# A helical minibinder against a DUF1801 domain-containing protein

The target, a DUF1801 domain-containing protein from Rhodobacterales: MHEFPSQDVENAFMAFPDPVRSGLVTLRGVILDVAAGLPQVGQVEECLKGGRPTYQVPDNMAATMLQLGMVKPGQFALFGPSRVVSVFRTEHEDDFRFDGSQAIVFASENEIRPEALSGLIDHALTYHLRKLISCWR

The starting binder, 79 residues long: NIEEEFEIFYKRALKKFLSSDPEKSLDTQDDFYDTIIDYLEENKKKFTKKDMKIFKKEFKKYKKKFSKVFDEKMEAAAQ

This is the structural model for those sequences.
Amino acid sequence: MHEFPSQDVENAFMAFPDPVRSGLVTLRGVILDVAAGLPQVGQVEECLKGGRPTYQVPDNMAATMLQLGMVKPGQFALFGPSRVVSVFRTEHEDDFRFDGSQAIVFASENEIRPEALSGLIDHALTYHLRKLISCWR
Amino acid sequence: NIEEEFEIFYKRALKKFLSSDPEKSLDTQDDFYDTIIDYLEENKKKFTKKDMKIFKKEFKKYKKKFSKVFDEKMEAAAQ
């Protein structure tokens, strides 16, 4: 349901091989659905950086970044800053697979748990902004 | 002086960023922004209205500077 912001972003998603593409499109939907429920972050920017779909809070004083990509054939990931991913890992270690300190990895769309990932995405999009807003008040 | 602190933060972050693997770029960017936000948190009670205006201007400026370097590194790594 979320339109792509540009042909370049759409082409990047369509270039991924199935079934990785289907999983990445699903993760995209979860990110954008969570962002839509967070009016304080504004319109989340979707773009490419180094060929990866990238999600950022707009240039309004905070710049948390989430990325999507393939990590190897048949495996795709949601990338975030280590300090955000580590909190999620502590809470969900048994429920998800991780690659290094920044990636939550999936072999299939069926491994995506939107309700748990919503907490991660909310955290990633808001943690710097919350500090900034409290300082501006 | 706020402008001087930002230059120190940026030079330190840039040095670390340019020497890091492209796959670690999310953390080095996050560390840079977190350093700036920690600085604000440590000083917010002392900041005058003028200080706050300078801080916001400098943050916007260096966010743009770092974003450009980040994009250049990510594009180079994608080749």

The binder meets the target through its second and third helices. Helix 2 runs from a nonpolar patch around the target's Met65 and Phe79, past the polar Ser82, Arg83 and Gln102, to a target helix bearing His128, Lys131, Leu132, Cys135 and Trp136. Helix 3 runs back from that tryptophan, along the target's loop from Asp59 to Ala62, to its Lys49 and Gly50.

Every structure and outcome here is a computed prediction, and none has been tested in the laboratory. Each step mutates the baseline, the best binder so far, and is compared with it.

## The two ends of the interface

What happens when the starting binder takes K24F, D38P and L40V? The predicted effect is negative, and the baseline stays. The binder can no longer be placed reliably, so its new contacts are unknown. Previously, Lys24 grazes the target's Gln102, Asp38 pairs with its Lys131, and Leu40 rests against its Cys135 and Trp136. Proline disrupts helices and valine has less reach than leucine, so either could contribute.

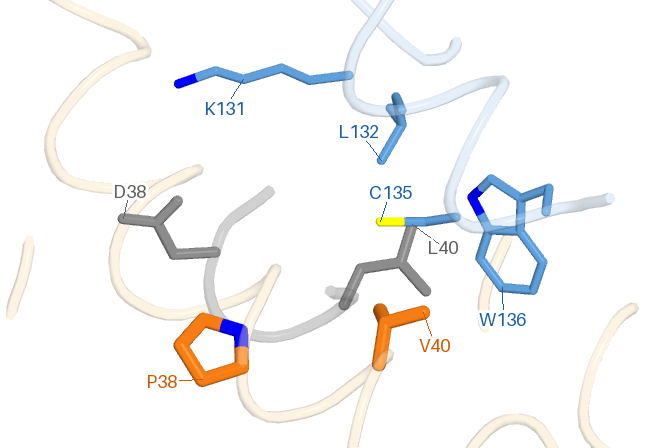
L40V and D38P near the target's Lys131, Cys135 and Trp136, with old side chains in gray, new ones in orange and target residues in blue. Each close-up shows one of several predicted models, with close polar atoms joined by dashes; the description keeps to bonds found in a majority of the models.

How do F55L, K63R and E75N fare together? Their predicted effect is neutral, and they are set aside. Leu55 still meets the target's Trp136, and Asn75 keeps the hydrogen bond to its Gly50 backbone. Arg63 bonds to the target's backbone at Pro58 and Asn60, where lysine used Ala62. The contacts are largely kept or exchanged, although the binder's Asp38 loses its salt bridge.

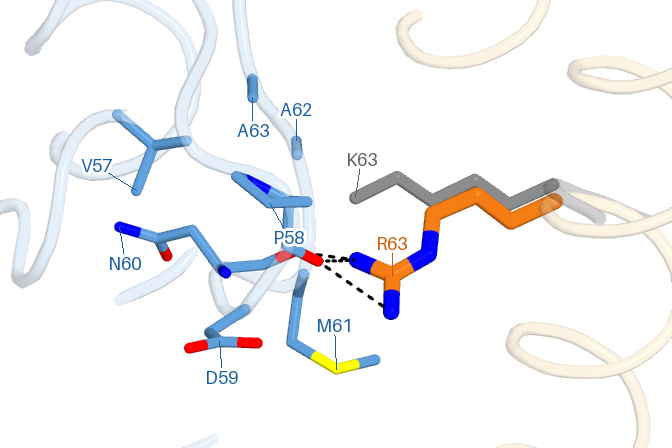
K63R beside the target's residues from Val57 to Ala63.

What comes of pairing L26V with L40Y? The predicted effect is strongly negative, so neither is kept. No dependable binding position emerges. Leu26 normally nestles among the target's Met65, Gln67, Phe79 and Gly80, while Leu40 covers its Cys135 and Trp136. Valine may be too short for the first patch, or tyrosine too bulky for the second.

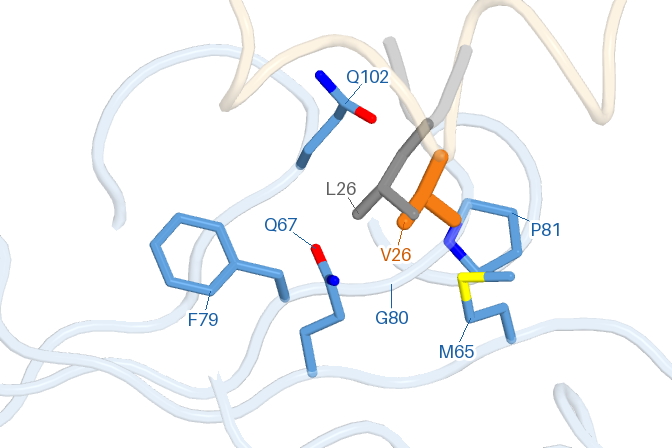
L26V with the target's Met65, Gln67, Phe79 and Gly80.

What do D38G, M52E and D71Y do? The predicted effect is neutral, leaving the baseline unchanged. Gly38 gives up the salt bridge to the target's Lys131, and Glu52 still touches its Trp136. Tyr71 leans on the target's Lys49 instead of pairing with its charge, and the binder's Ser67 and Met74 also engage that lysine. Both salt bridges appear dispensable, at least with these new contacts present.

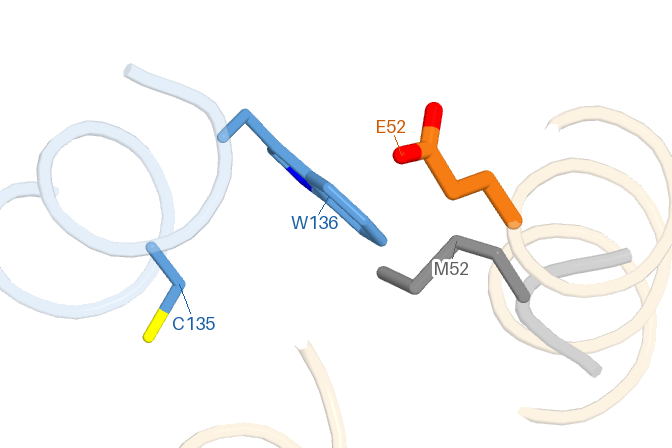
M52E next to the target's Cys135 and Trp136.

## The target's central loop and its surroundings

How does the binder respond to Y33F and E41M? Again the predicted effect is neutral, and the pair is dropped. Phe33 sits against the target's Ala63 as tyrosine does, suggesting that the hydroxyl adds little. Met41 makes fuller contact with the target's Cys135 than glutamate did, without an overall gain.

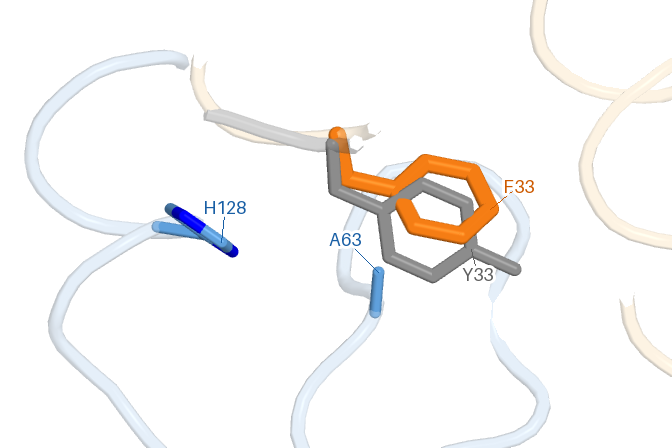
Y33F beside the target's Ala63 and His128.

What follows from E42K, M52R and K63V? The predicted effect is positive, and this design becomes the baseline. Position 42 has no lasting contact with the target before or after, and Arg52 only brushes the target's Trp136, which methionine lay against. Val63 touches the target's Asn60, replacing lysine's contact with its Asp59 and hydrogen bond to its Ala62 backbone. The binder's Asp38 also loses its salt bridge. These contacts do not explain the gain.

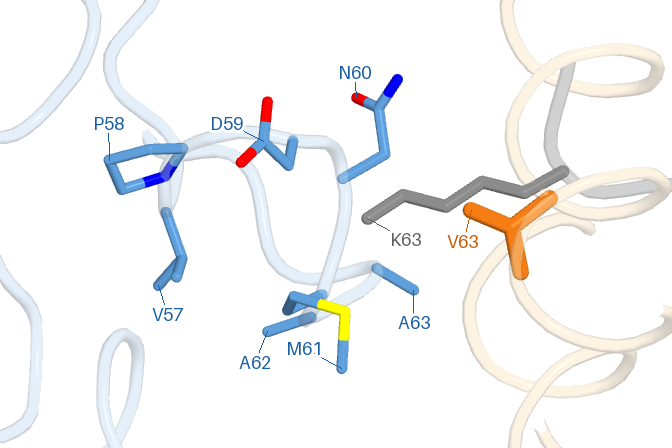
K63V along the target's loop around Asp59, Asn60 and Ala62.

## Around the target's Met65

What is the result of D27N, Q29A and F59V? This step has a negative predicted effect and is discarded. Asn27 preserves the hydrogen bonds to the target's Ser82 and Gln102, but Ala29 no longer reaches its Met65. Val59 keeps the target's Met61 and loses its Leu132, both of which phenylalanine touched. Reduced nonpolar coverage is a plausible cause, as is the loss of the binder's Asp31 salt bridge to the target's Arg83.

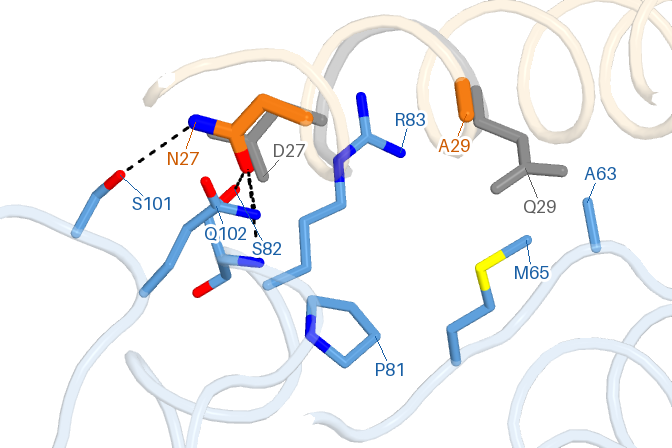
D27N and Q29A with the target's Met65, Ser82 and Gln102.

Where do L26Y, K44Y and K56L lead? They have a negative predicted effect, and the baseline holds. Each new side chain gains contacts: Tyr26 bonds to the target's Met65 backbone, Tyr44 reaches its Cys135, and Leu56 adds its Met61 and Leu132. However, the binder shifts, and its Asp27 surrenders the hydrogen bonds to the target's Ser82, which the binder's Asp30 takes over. Extra bulk may be displacing a better arrangement.

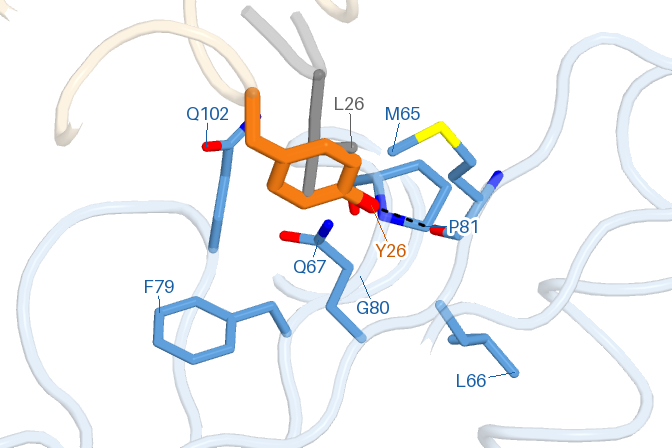
L26Y among the target's Met65, Phe79, Gly80 and Gln102.

What about Q29W with D71E? Here the predicted effect is negative, so both are left behind. Trp29 lies against the target's Met65, as glutamine does. Glu71 only skims the target's Leu48 and Lys49, losing aspartate's salt bridge despite having the same charge. That loss may matter, but it was tolerated in the step with D71Y, so the cause is uncertain.

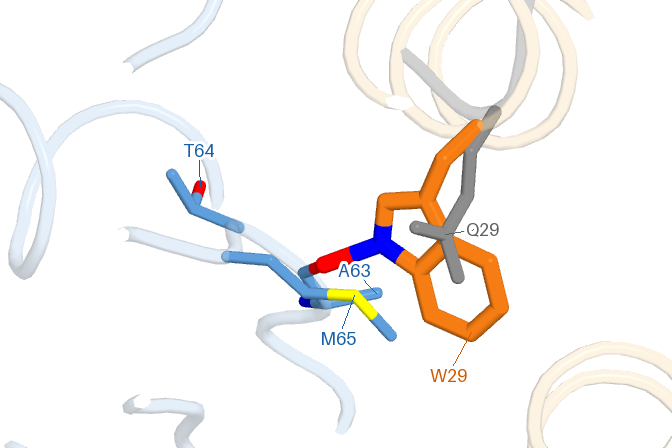
Q29W near the target's Ala63, Thr64 and Met65.

## Along the target's helix from Tyr127 to Trp136

How does the combination of D31G, L40K and F59I perform? Its predicted effect is strongly negative, and it is rejected. The binding position becomes too uncertain to interpret. In the baseline, Asp31 pairs with the target's Arg83, Leu40 touches its Cys135, and Phe59 spans its Met61 and Leu132. Removing an acid, putting a charge on a nonpolar patch and losing an aromatic ring could each be costly.

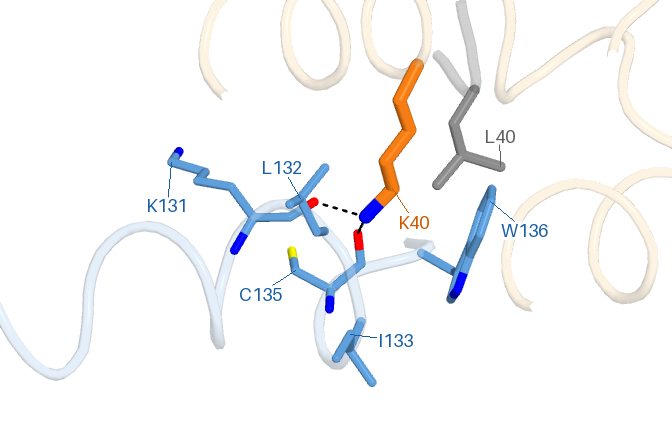
L40K beside the target's Lys131, Leu132, Cys135 and Trp136.

What changes with D34S and I37V? The predicted effect is positive, and both enter the baseline. Ser34 replaces a salt bridge to the target's Arg83 with hydrogen bonds to that arginine and His128. Val37 retains isoleucine's contacts with the target's His128, Lys131 and Leu132, and the binder's Phe55 now reaches that leucine too. Smaller side chains may let the helices settle together, though neither mutation is tested alone.

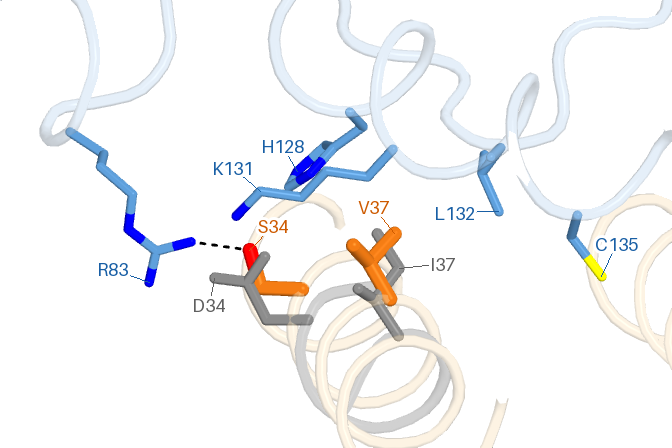
I37V and D34S with the target's Arg83, His128, Lys131 and Leu132.

What do D30A, Y33L and K56M bring? A negative predicted effect keeps them out of the baseline. Ala30 still touches the target's Pro81 but loses aspartate's salt bridge to its Arg83 and hydrogen bonds to its Tyr127 and His128. Leu33 adds the target's Ala63 and His128 to tyrosine's contact with Ala62, and Met56 stays on its Trp136. The lost polar network is the likeliest explanation.

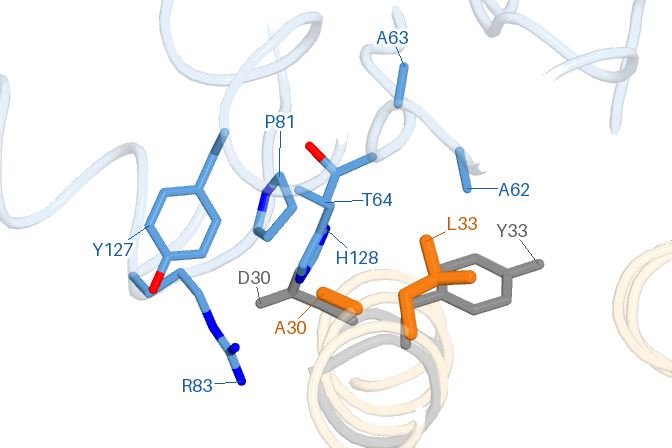
D30A and Y33L near the target's Ala63, Arg83, Tyr127 and His128.

How do E23N, S34Y and K60F compare with the baseline? The predicted effect is neutral, and they are not retained. Asn23 keeps the bond to the target's Gln102, which uses the binder's backbone and so needs no particular side chain. Tyr34 lies against the target's Arg83 and His128 instead of hydrogen bonding, so position 34 need not be small. Phe60 reaches the target's Asn60 and Trp136, where lysine only grazed its Met61.

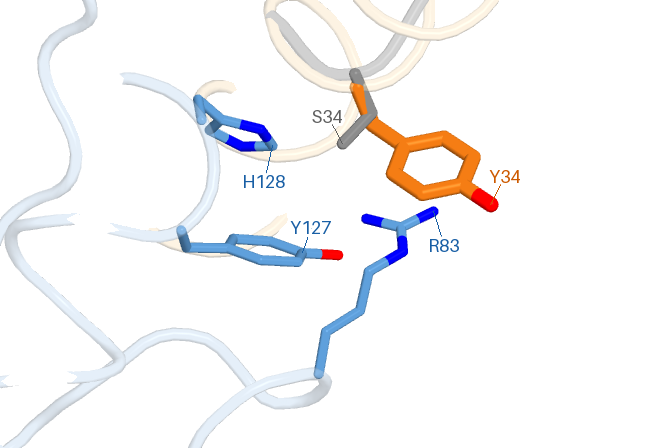
S34Y beside the target's Arg83, Tyr127 and His128.

## Between the target's loop and its polar patch

What happens when Y33L is paired with S67I? The predicted effect is strongly negative, and the baseline stands. Leu33 moves from the target's Ala62 to its Met61, Thr64 and His128. Ile67 meets the target's Pro58, whereas serine lay lightly against its Lys49. Elsewhere, the binder's Glu23, Ser34 and Val37 lose contacts with the target's Gln102, Arg83 and His128, respectively. New salt bridges to the target's Lys131 apparently cannot offset this rearrangement.

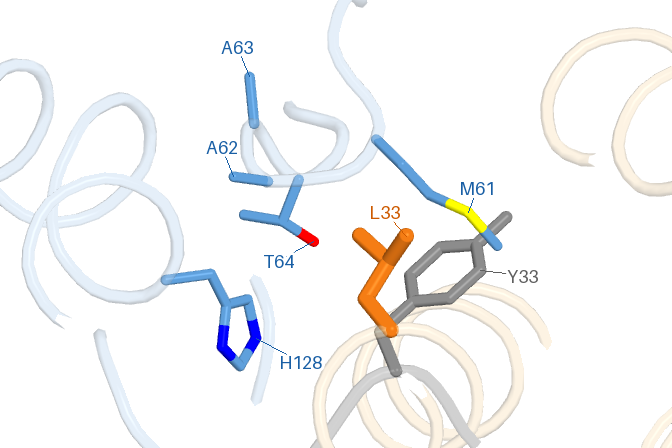
Y33L with the target's Met61, Ala62, Thr64 and His128.

How does the design take E41K, R52K and F59M? These have a negative predicted effect and go no further. Lys41 leaves the target's Lys131, which may repel it, and Lys52 loses arginine's contact with the target's Cys135. Met59 keeps the target's Ala62 and Leu132 but not its Asn60 and Met61. A flexible chain may cover this surface less well than phenylalanine's broad ring.

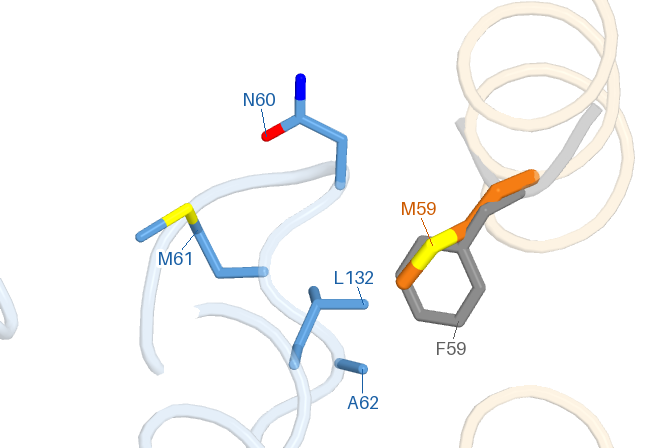
F59M among the target's Asn60, Met61, Ala62 and Leu132.

What results from D27S, K56D and S67A? The predicted effect is neutral, so the baseline remains. Ser27 maintains the hydrogen bonds to the target's Ser82 and Gln102, suggesting that these need no charge. Asp56 still touches the target's Trp136 despite the charge reversal, and Ala67 loses only a faint contact with its Lys49.

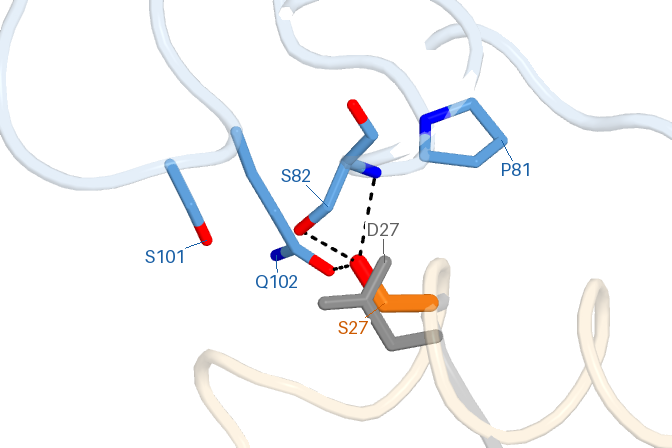
D27S next to the target's Ser82 and Gln102.

What do Q29F, D30N and D71S do together? Their predicted effect is strongly negative, and none is adopted. The binder finds no convincing placement. Asn30 cannot form aspartate's salt bridge to the target's Arg83, and Ser71 cannot form the one to its Lys49, while Phe29 adds bulk where glutamine meets its Met65. Together with the step containing D30A, this hints that the charge at position 30 matters.

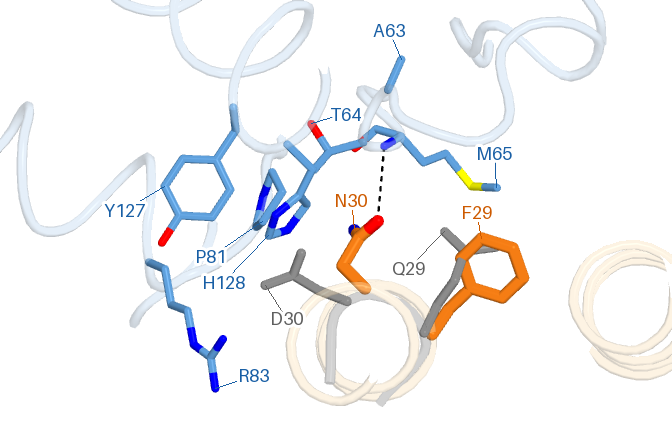
D30N and Q29F near the target's Met65, Arg83, Tyr127 and His128.

And what of D21P, E23S and Y33L? The predicted effect is positive, making this the new baseline. Position 21 stays clear of the target, though proline may stiffen the loop before helix 2. Ser23 keeps the backbone bond to the target's Gln102. Leu33 trades the target's Ala62 for its Ala63 and His128, and the binder's Gln29 gains a hydrogen bond to that Ala63 backbone. Since Y33L also appears in two unfavorable steps, its value seems to depend on the accompanying mutations.

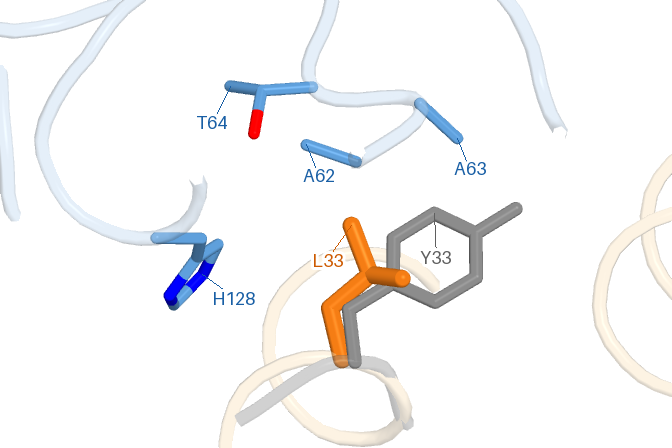
Y33L beside the target's Ala62, Ala63 and His128.

## What this target wants from a binder

The best design carries D21P, E23S, Y33L, D34S, I37V, E42K, M52R and K63V. It is predicted to be far better than the starting binder, with a confidently modelled interface.

Its sequence: NIEEEFEIFYKRALKKFLSSPPSKSLDTQDDFLSTIVDYLEKNKKKFTKKDRKIFKKEFKKYVKKFSKVFDEKMEAAAQ

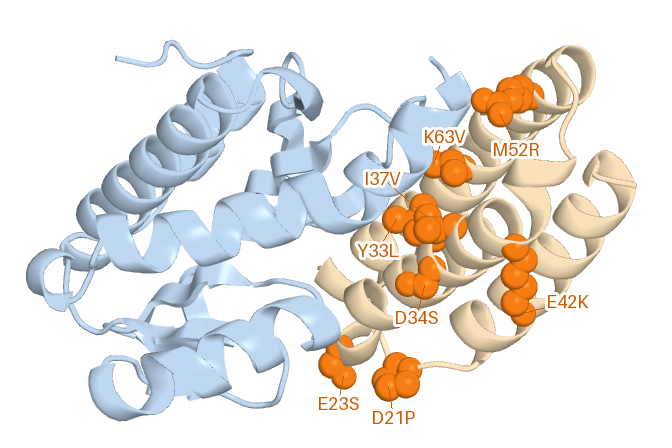
The whole final complex, with the target in pale blue, the binder in pale orange and side chains that differ from the start as orange spheres.

Because the mutations come in groups, each position's preference is an inference. The predictions favor a nonpolar framework: the binder's Leu26 against the target's Met65 and Phe79, Val37 and Leu40 along the target helix bearing Leu132, and an aromatic Phe59 across the target's Met61 and Leu132. Every step that replaces Leu26, Leu40 or Phe59 is unfavorable.

Among the binder's polar positions, the predictions favor an acid at 30, facing the target's Arg83, Tyr127 and His128, supported by Asp31. They also favor a small hydrogen-bonding residue at 27 for the target's Ser82 and Gln102, and glutamine at 29 beside its Ala63. Serine suits position 34, and leucine can suit 33 in the right company. Binder positions 23, 52 and 63 accept varied side chains, and the Asp38 salt bridge appears optional.

The predictions argue against proline within helix 2, neutralizing Asp30, placing a charge at 40, and adding aromatic bulk at 26 or 29. Extra contacts are no advantage in themselves, especially when the binder's hydrogen bonds to the target's Ser82, Arg83 and Gln102 are disturbed.